# A minibinder on the loops of a pectate lyase-like protein

The surface covered by this binder is made mostly of loops, with exposed leucines and a strand-borne tyrosine set among polar and charged groups. It belongs to a parallel beta helix pectate lyase-like protein from Streptomycetaceae.

Target sequence: MTVDSNWSYGNGNGFTLGGGNGRAAVAHLVVNNAAWDNSGLGFNDEGNPGALRLTGNSAFRNLLSGFYLPDAAAVLTANAALDNGRDVQRGANSRSSGNSWDGKPVDLFQGTEPSAAEGPRPADGGLPRSAFLLPRTAAGATMTEQHPG

Starting minibinder, 69 residues: MVEIIRPLDDGIILIRFDGQEVIVDVNDDHLDIELEDGKKYTVKVDTHSREFLNNPVKIMAEILAKIIQ

This is the structural model for those sequences.
Amino acid sequence: MTVDSNWSYGNGNGFTLGGGNGRAAVAHLVVNNAAWDNSGLGFNDEGNPGALRLTGNSAFRNLLSGFYLPDAAAVLTANAALDNGRDVQRGANSRSSGNSWDGKPVDLFQGTEPSAAEGPRPADGGLPRSAFLLPRTAAGATMTEQHPG
Amino acid sequence: MVEIIRPLDDGIILIRFDGQEVIVDVNDDHLDIELEDGKKYTVKVDTHSREFLNNPVKIMAEILAKIIQ
Repeated sequence: MTVDSNWSYGNGNGFTLGGGNGRAAVAHLVVNNAAWDNSGLGFNDEGNPGALRLTGNSAFRNLLSGFYLPDAAAVLTANAALDNGRDVQRGANSRSSGNSWDGKPVDLFQGTEPSAAEGPRPADGGLPRSAFLLPRTAAGATMTEQHPG
Repeated sequence: MVEIIRPLDDGIILIRFDGQEVIVDVNDDHLDIELEDGKKYTVKVDTHSREFLNNPVKIMAEILAKIIQ
């Protein structure tokens, strides 16, 4: 499955990347998504041991973990995590490069105030413009280039 | 009632329960809880279970209600 350019906030878990019932190994391509202020996990493999490719995603202030991928054979590239309970929890079969947690701490985002991003959508269905989670580095979701839905 | 304040650091969460700020340290098989008065509790919880991961705030609220009454 491909999960591309979505926002999930104020939910229990942001994105559930399971293999369906029975913990089947299923590959997912997860690109340019943002999960924030969820009361559990931002990105959750749900026991899926499959090949998950997470590229350019952002997880911010998720209560338990931003990226919770303990079972997946995950390839994590250029993702950003900030102020989650734990930014990343990943299994031994995962690979990680260019993510916010792979280097020195830096200012990741231009802004962290979500109010403009969480408001009603404009009539054209586009994303509201704001500095919220706009990346300062190559890590994270673009926040400005996609229309949900 | 739980009001989420924020994650603090590496599995440590600051929450408000019934007007009291509470620190909860989420470990693999237990929660370490510190109340405003400095009292500490360790409560056995499988924090990797589907039940906990889907409803962590509800489960923490139930645990805190038993501790604080």

In the starting complex, the binder's first two strands cover target Leu63, while its helices meet target Asn13, Leu41, Leu64 and Tyr68. A binder loop and the third strand form hydrogen bonds with target Gly85 and Arg86.

All structures and effects on binding described here come from computation, not from experiment. Mutations are always in the binder, and each design is compared with the parent, the best design up to that point.

## 1. Ile4Glu + Ile13Phe

Ile4 and Ile13, on the binder's first and second strands, both rest against target Leu63. Replacing them together is predicted to diminish binding, and the parent stays. The variant has no reliable placement on the target. A carboxylate may suit the leucine poorly, or the larger ring may crowd it.

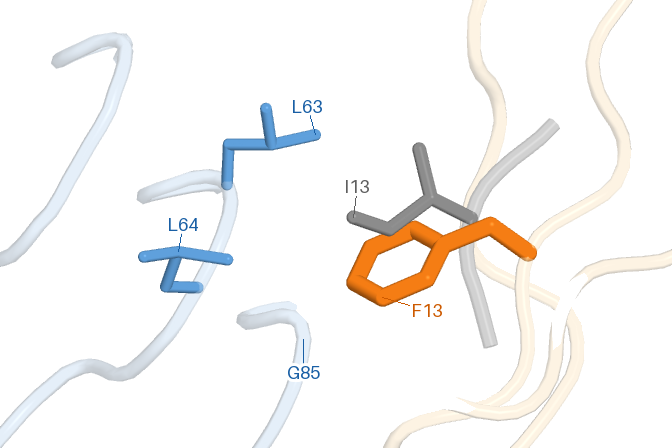
Ile13Phe near target Leu63, Leu64 and Gly85, with the old side chain gray, the new one orange and target residues blue. The close-ups each come from a single predicted structure, whose polar contacts are dashed; only those that persist from model to model count as bonds in the text.

## 2. Ile13Val

This mutation trims a carbon from Ile13 where it meets target Leu63. The modelled interface deteriorates, so isoleucine is retained. With the binding mode now uncertain, looser packing is a plausible cause, at least among this parent's neighbouring side chains.

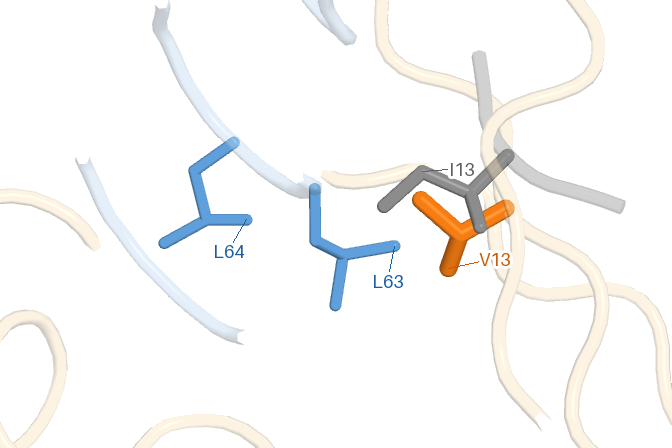
Ile13Val beside target Leu63 and Leu64.

## 3. Asp10Thr + Gly11Leu

Both loop residues hydrogen-bond to target Gly85, backbone to backbone, and Asp10 forms a salt bridge with target Arg86. The pair is predicted to be deleterious and is dropped. No dependable complex emerges. Threonine removes the charge, and leucine may resist a backbone shape that glycine adopts easily.

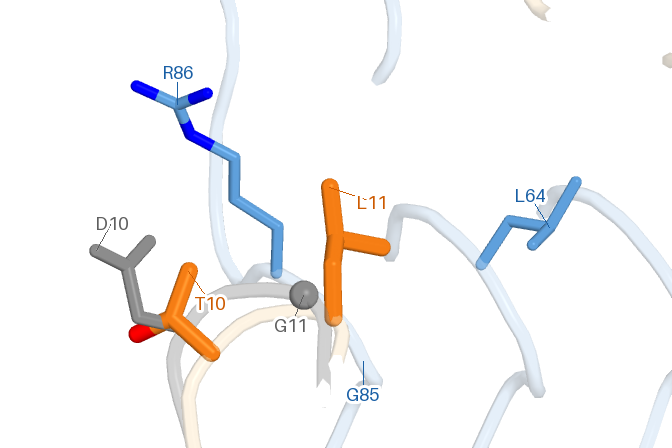
Asp10Thr + Gly11Leu with target Leu64, Gly85 and Arg86.

## 4. Asp10Tyr + Pro56Arg

Asp10 engages target Gly85 and Arg86, while Pro56, in the second helix, sits against target Leu64. These mutations are predicted to diminish binding sharply, leaving the parent in place. The new contacts cannot be assigned. Losing the salt bridge and bringing a long, charged side chain to a leucine could each contribute.

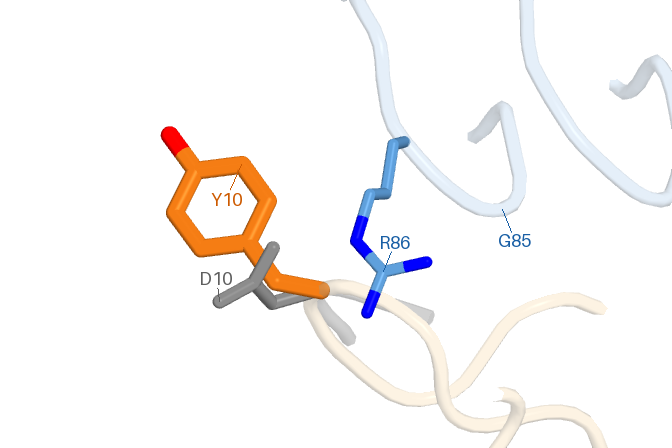
Asp10Tyr near target Gly85 and Arg86, with the variant superimposed on the parent's pose.

## 5. Arg50Val

Arg50, in the first helix, only grazes target Glu46. Valine here is predicted to be deleterious and is not kept. The binder's position becomes uncertain, which so faint a contact hardly explains. Valine's low helix propensity or a lost long-range attraction may be involved.

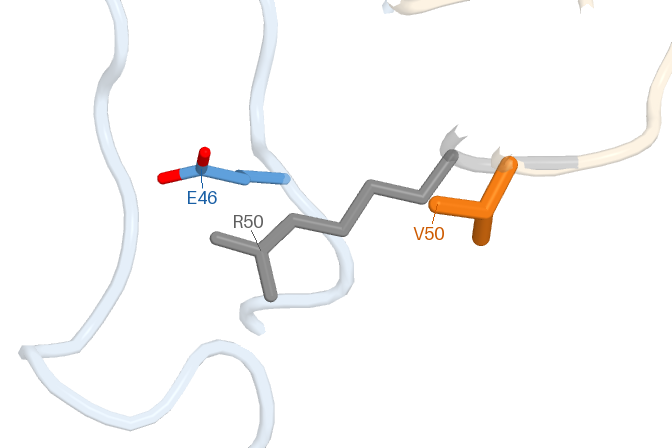
Arg50Val and target Glu46.

## 6. Asp9Asn + Pro56Leu

Asp9 ends the first strand and brushes target Gly85; Pro56 lies on target Leu64. With both replaced, the modelled interface deteriorates and the parent stands. No trustworthy arrangement is found. Proline's compact, rigid ring may help shape the second helix, although the lost charge at position 9 could also matter.

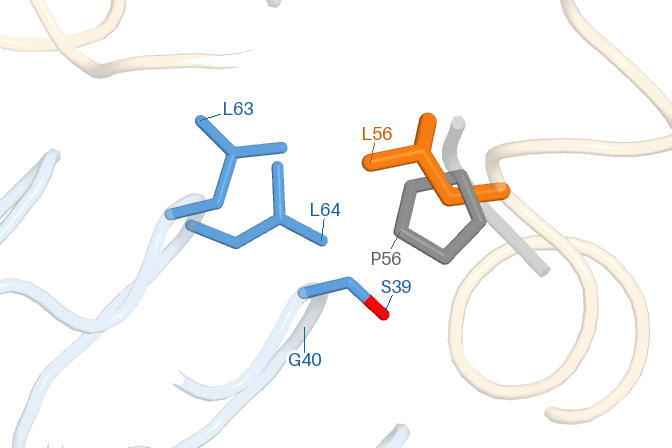
Pro56Leu among target Ser39, Gly40, Leu63 and Leu64.

## 7. Ile4Leu

Ile4, in contact with target Leu63, gives way to an isomer that branches farther from the backbone. The mutation is predicted to boost binding, and this design becomes the parent. Leu4 makes no consistent target contact, however, and the salt bridge from binder Asp10 to target Arg86 disappears. The contacts do not explain the gain.

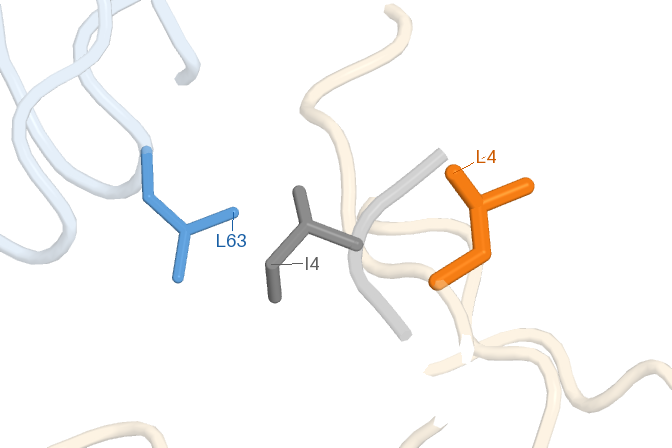
Ile4Leu near target Leu63.

## 8. Ile13Glu + Met60Tyr

Ile13 presses against target Leu63, which Met60 touches lightly from the second helix. The modelled interface deteriorates severely, and neither mutation is kept. The variant cannot be placed with confidence. Burying a carboxylate against leucine is probably costly, but the bulky tyrosine may share the blame.

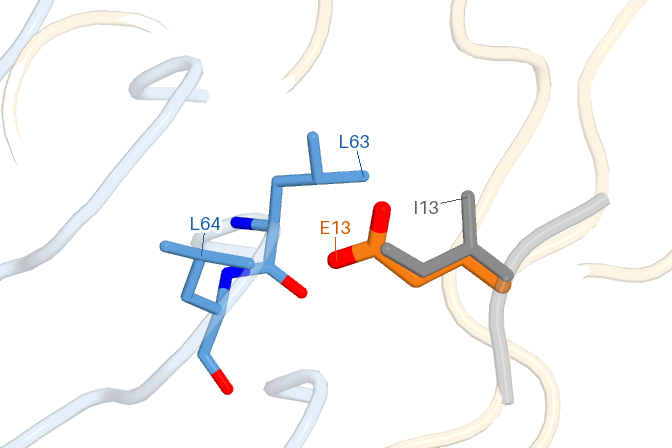
Ile13Glu beside target Leu63 and Leu64, with the variant overlaid on the parent's pose.

## 9. Arg6Val + Ile13Met

Arg6, on the first strand, skims target Leu63, while Ile13 meets it more fully. Together the mutations are predicted to be strongly deleterious, so the parent remains. The complex is poorly defined. Methionine is nonpolar but may fit less well than a beta-branched residue; the effect of losing arginine cannot be separated out.

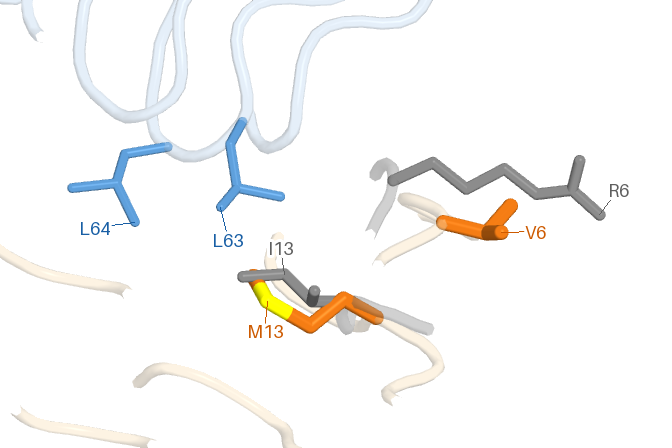
Arg6Val + Ile13Met with target Leu63 and Leu64.

## 10. Asp10Leu + His48Phe

In this parent, Asp10 shares a backbone hydrogen bond with target Gly85. His48, in another loop, both leans on and hydrogen-bonds to target Tyr68. The pair is predicted to diminish binding greatly and is set aside. No clear binding mode remains. Phenylalanine cannot reproduce histidine's hydrogen bond, and leucine may be ill suited to the polar surroundings of position 10.

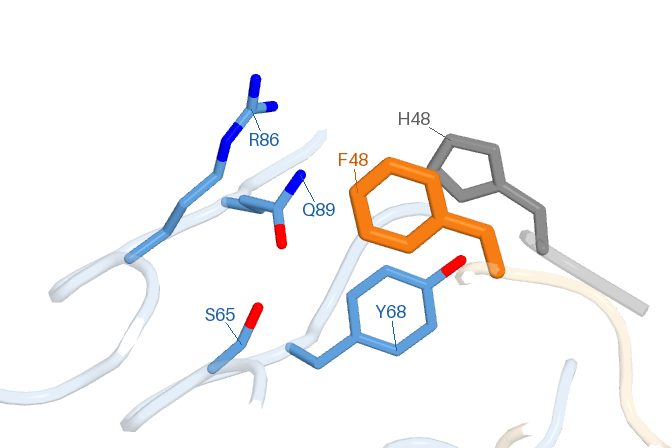
His48Phe among target Ser65, Tyr68, Arg86 and Gln89.

## 11. Val26Ile + Asp37Ser

The backbone of Val26, on the third strand, hydrogen-bonds to target Arg86; loop residue Asp37 has no lasting target contact. The modelled interface improves, and both mutations pass into the parent.

Ile26 preserves the hydrogen bond, and Ser37 remains unengaged. The first strand's contacts shift: Leu4 now meets target Arg61 and Leu63, Pro7 exchanges those partners for target Asp83, and Ile5 leaves target Leu63. A subtle reseating of the sheet may underlie the gain, but neither mutation can be credited alone.

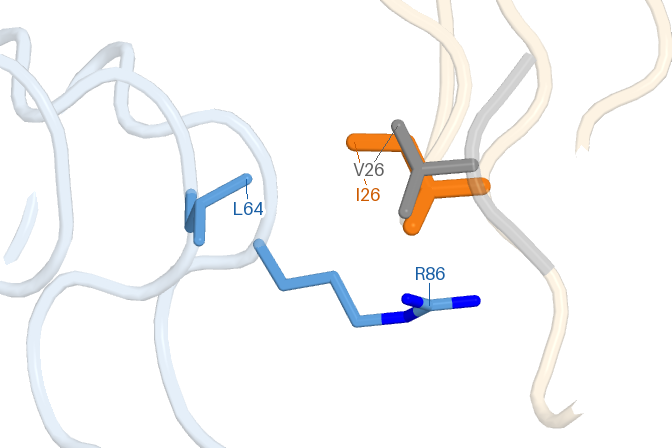
Val26Ile near target Leu64 and Arg86.

## 12. Leu4Phe + Ile13Val

Leu4 lies against target Arg61 and Leu63, and Ile13 also contacts that leucine. This combination is predicted to be beneficial and becomes the parent.

Phe4 spans target Arg61, Asn62 and Leu63, whereas Val13 only brushes target Leu63 and Gly85. Binder Pro7 gains contact with target Asn84, and binder Pro56 loses contact with target Leu63. Because Ile13Val alone is unfavourable in design 2, the broad aromatic ring may outweigh its cost, or the smaller valine may make room for the ring. The parents differ, so both readings are tentative.

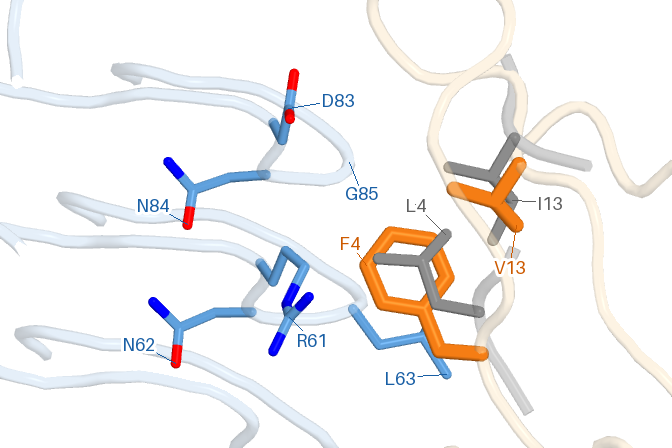
Leu4Phe + Ile13Val with target Arg61 to Leu63 and Asp83 to Gly85.

## 13. His48Leu

His48 offers target Tyr68 both a ring surface and a hydrogen bond. Leucine in its place is predicted to diminish binding, and histidine stays. Leu48 scarcely reaches the tyrosine, and the backbone of binder Leu53 loses its hydrogen bond to target Asn13. The flat, polar imidazole thus seems to engage the tyrosine while helping to position the adjoining helix.

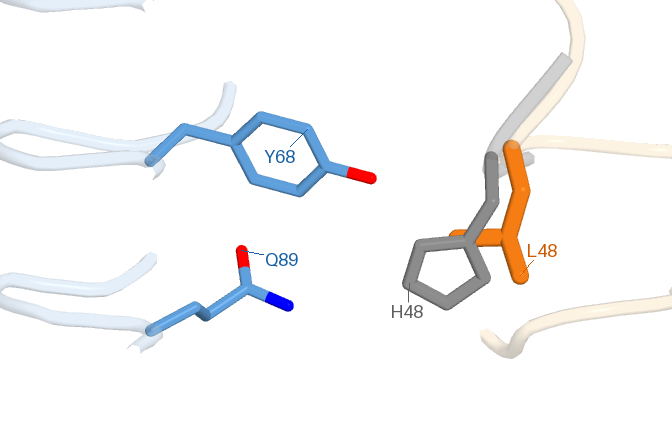
His48Leu beside target Tyr68 and Gln89.

## 14. Asp9Lys + Arg50Pro

Asp9 makes glancing contact with target Gly85, and Arg50 has no regular target partner in this parent. The modelled interface deteriorates markedly, so the pair is discarded.

Lys9 still grazes the glycine, and Pro50 gains no steady contact. Binder Phe4, however, loses target Arg61, Asn62 and Leu63, as Ile5 moves onto that leucine and Pro7 onto both the arginine and the leucine. Charge reversal, or proline's disturbance of the first helix, may shift the binder.

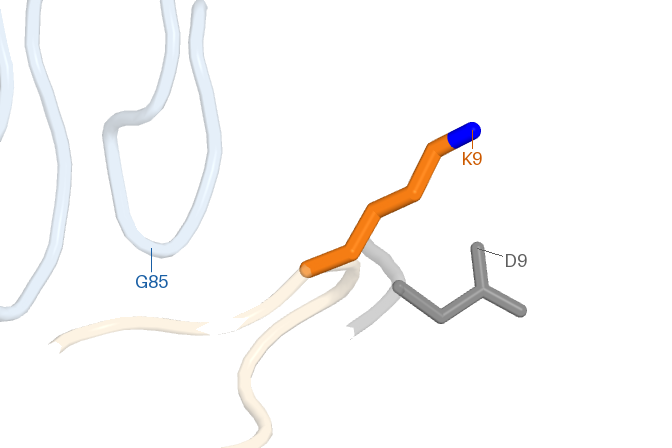
Asp9Lys next to target Gly85.

## 15. Phe4Leu + Ile12Val

Phe4 covers target Arg61 through Leu63, and Ile12, on the second strand, just reaches target Gly85. Shrinking both is predicted to be deleterious; the parent is unchanged. Leu4 keeps target Arg61 and Leu63 but misses Asn62, while Val12 retains its light contact. Binder Pro7 parts from target Asn84, and binder Met60 from target Leu63. This supports a role for the aromatic ring without isolating it.

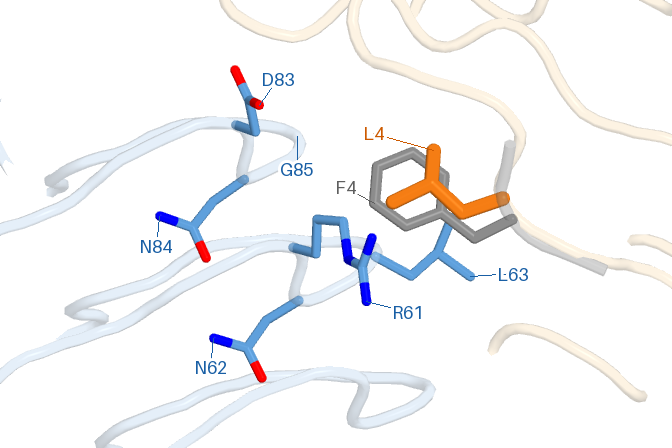
Phe4Leu with target Arg61 to Leu63 and Asp83 to Gly85.

## 16. Phe4Val + Pro56Thr

Phe4 lies along target Arg61 to Leu63, and Pro56 covers the adjacent target Leu64. The mutations are predicted to diminish binding substantially and are not adopted. The variant's orientation is unresolved. Valine probably lacks the ring's reach, and threonine brings a hydroxyl to a nonpolar contact.

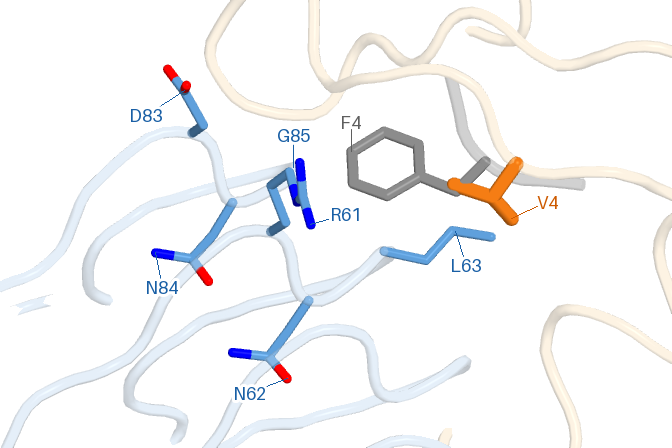
Phe4Val near target Arg61 to Leu63 and Asp83 to Gly85, with the variant placed in the parent's pose.

## 17. Ile26Arg + Leu53Tyr

Ile26 bonds through its backbone to target Arg86. Leu53, in the first helix, nestles against target Leu41 and Tyr68 and makes a backbone hydrogen bond to target Asn13. This design is predicted to be highly deleterious, and the parent holds. Its contacts cannot be read reliably. Arg26 may repel the target arginine, while Tyr53 may overfill the leucine's space.

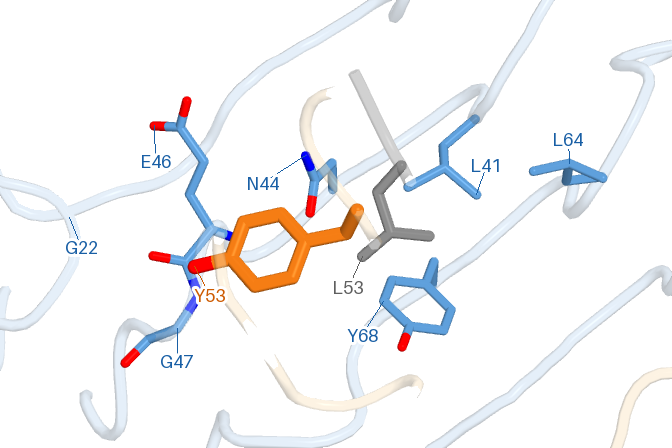
Leu53Tyr amid target residues including Leu41, Leu64 and Tyr68.

## 18. Asp9Tyr + Arg50Asn

Asp9 sits at the fringe of target Gly85, and Arg50 lacks a persistent target contact. On replacing them, the modelled interface deteriorates steeply, and the parent is retained.

Tyr9 brushes target Asn84 and Gly85, and Asn50 finds no steady partner. As in design 14, binder Phe4 loses its contacts while Ile5 and Pro7 move onto the same target loop. The recurrence suggests that Asp9, Arg50 or both help orient the binder indirectly.

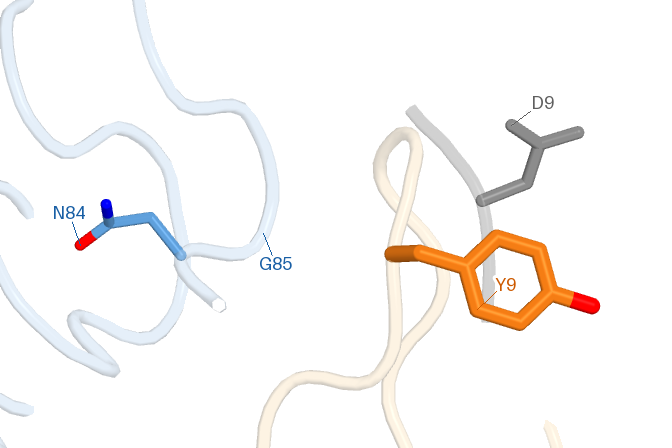
Asp9Tyr beside target Asn84 and Gly85.

## The final design and the target's preferences

Design 12 ranks highest, with predicted binding far better than that of the start. It carries Ile4Phe + Ile13Val + Val26Ile + Asp37Ser.

Final sequence: MVEFIRPLDDGIVLIRFDGQEVIVDINDDHLDIELESGKKYTVKVDTHSREFLNNPVKIMAEILAKIIQ

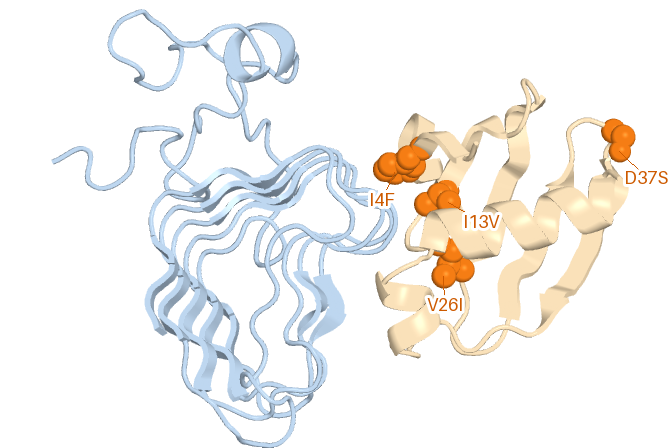
The final complex, with the target pale blue, the binder pale orange and side chains that differ from the start as orange spheres.

The predictions favour nonpolar cover for the target's leucines. An aromatic ring at binder position 4 spans target Arg61 to Leu63, accompanied by Met60 and a compact, branched residue at position 13. Binder Phe52 and Pro56 cover target Leu64, Leu53 fits against target Leu41 and Tyr68, and Pro7 rests on target Asp83 and Asn84.

Around these contacts, the models favour specific polar partners: histidine at position 48 for target Tyr68, and aspartate at 10 for target Arg86, a salt bridge present again in the final complex. The backbones of binder Gly11, Ile26 and Leu53 bond to target Gly85, Arg86 and Asn13, respectively, and binder Asn54 also bonds to that asparagine.

Although much of the evidence comes from paired mutations, the predictions argue against placing charges opposite target Leu63 or Leu64, and against replacing binder Asp10, Gly11, His48 or Pro56. They also favour keeping binder Asp9 and Arg50, despite how little either touches the target.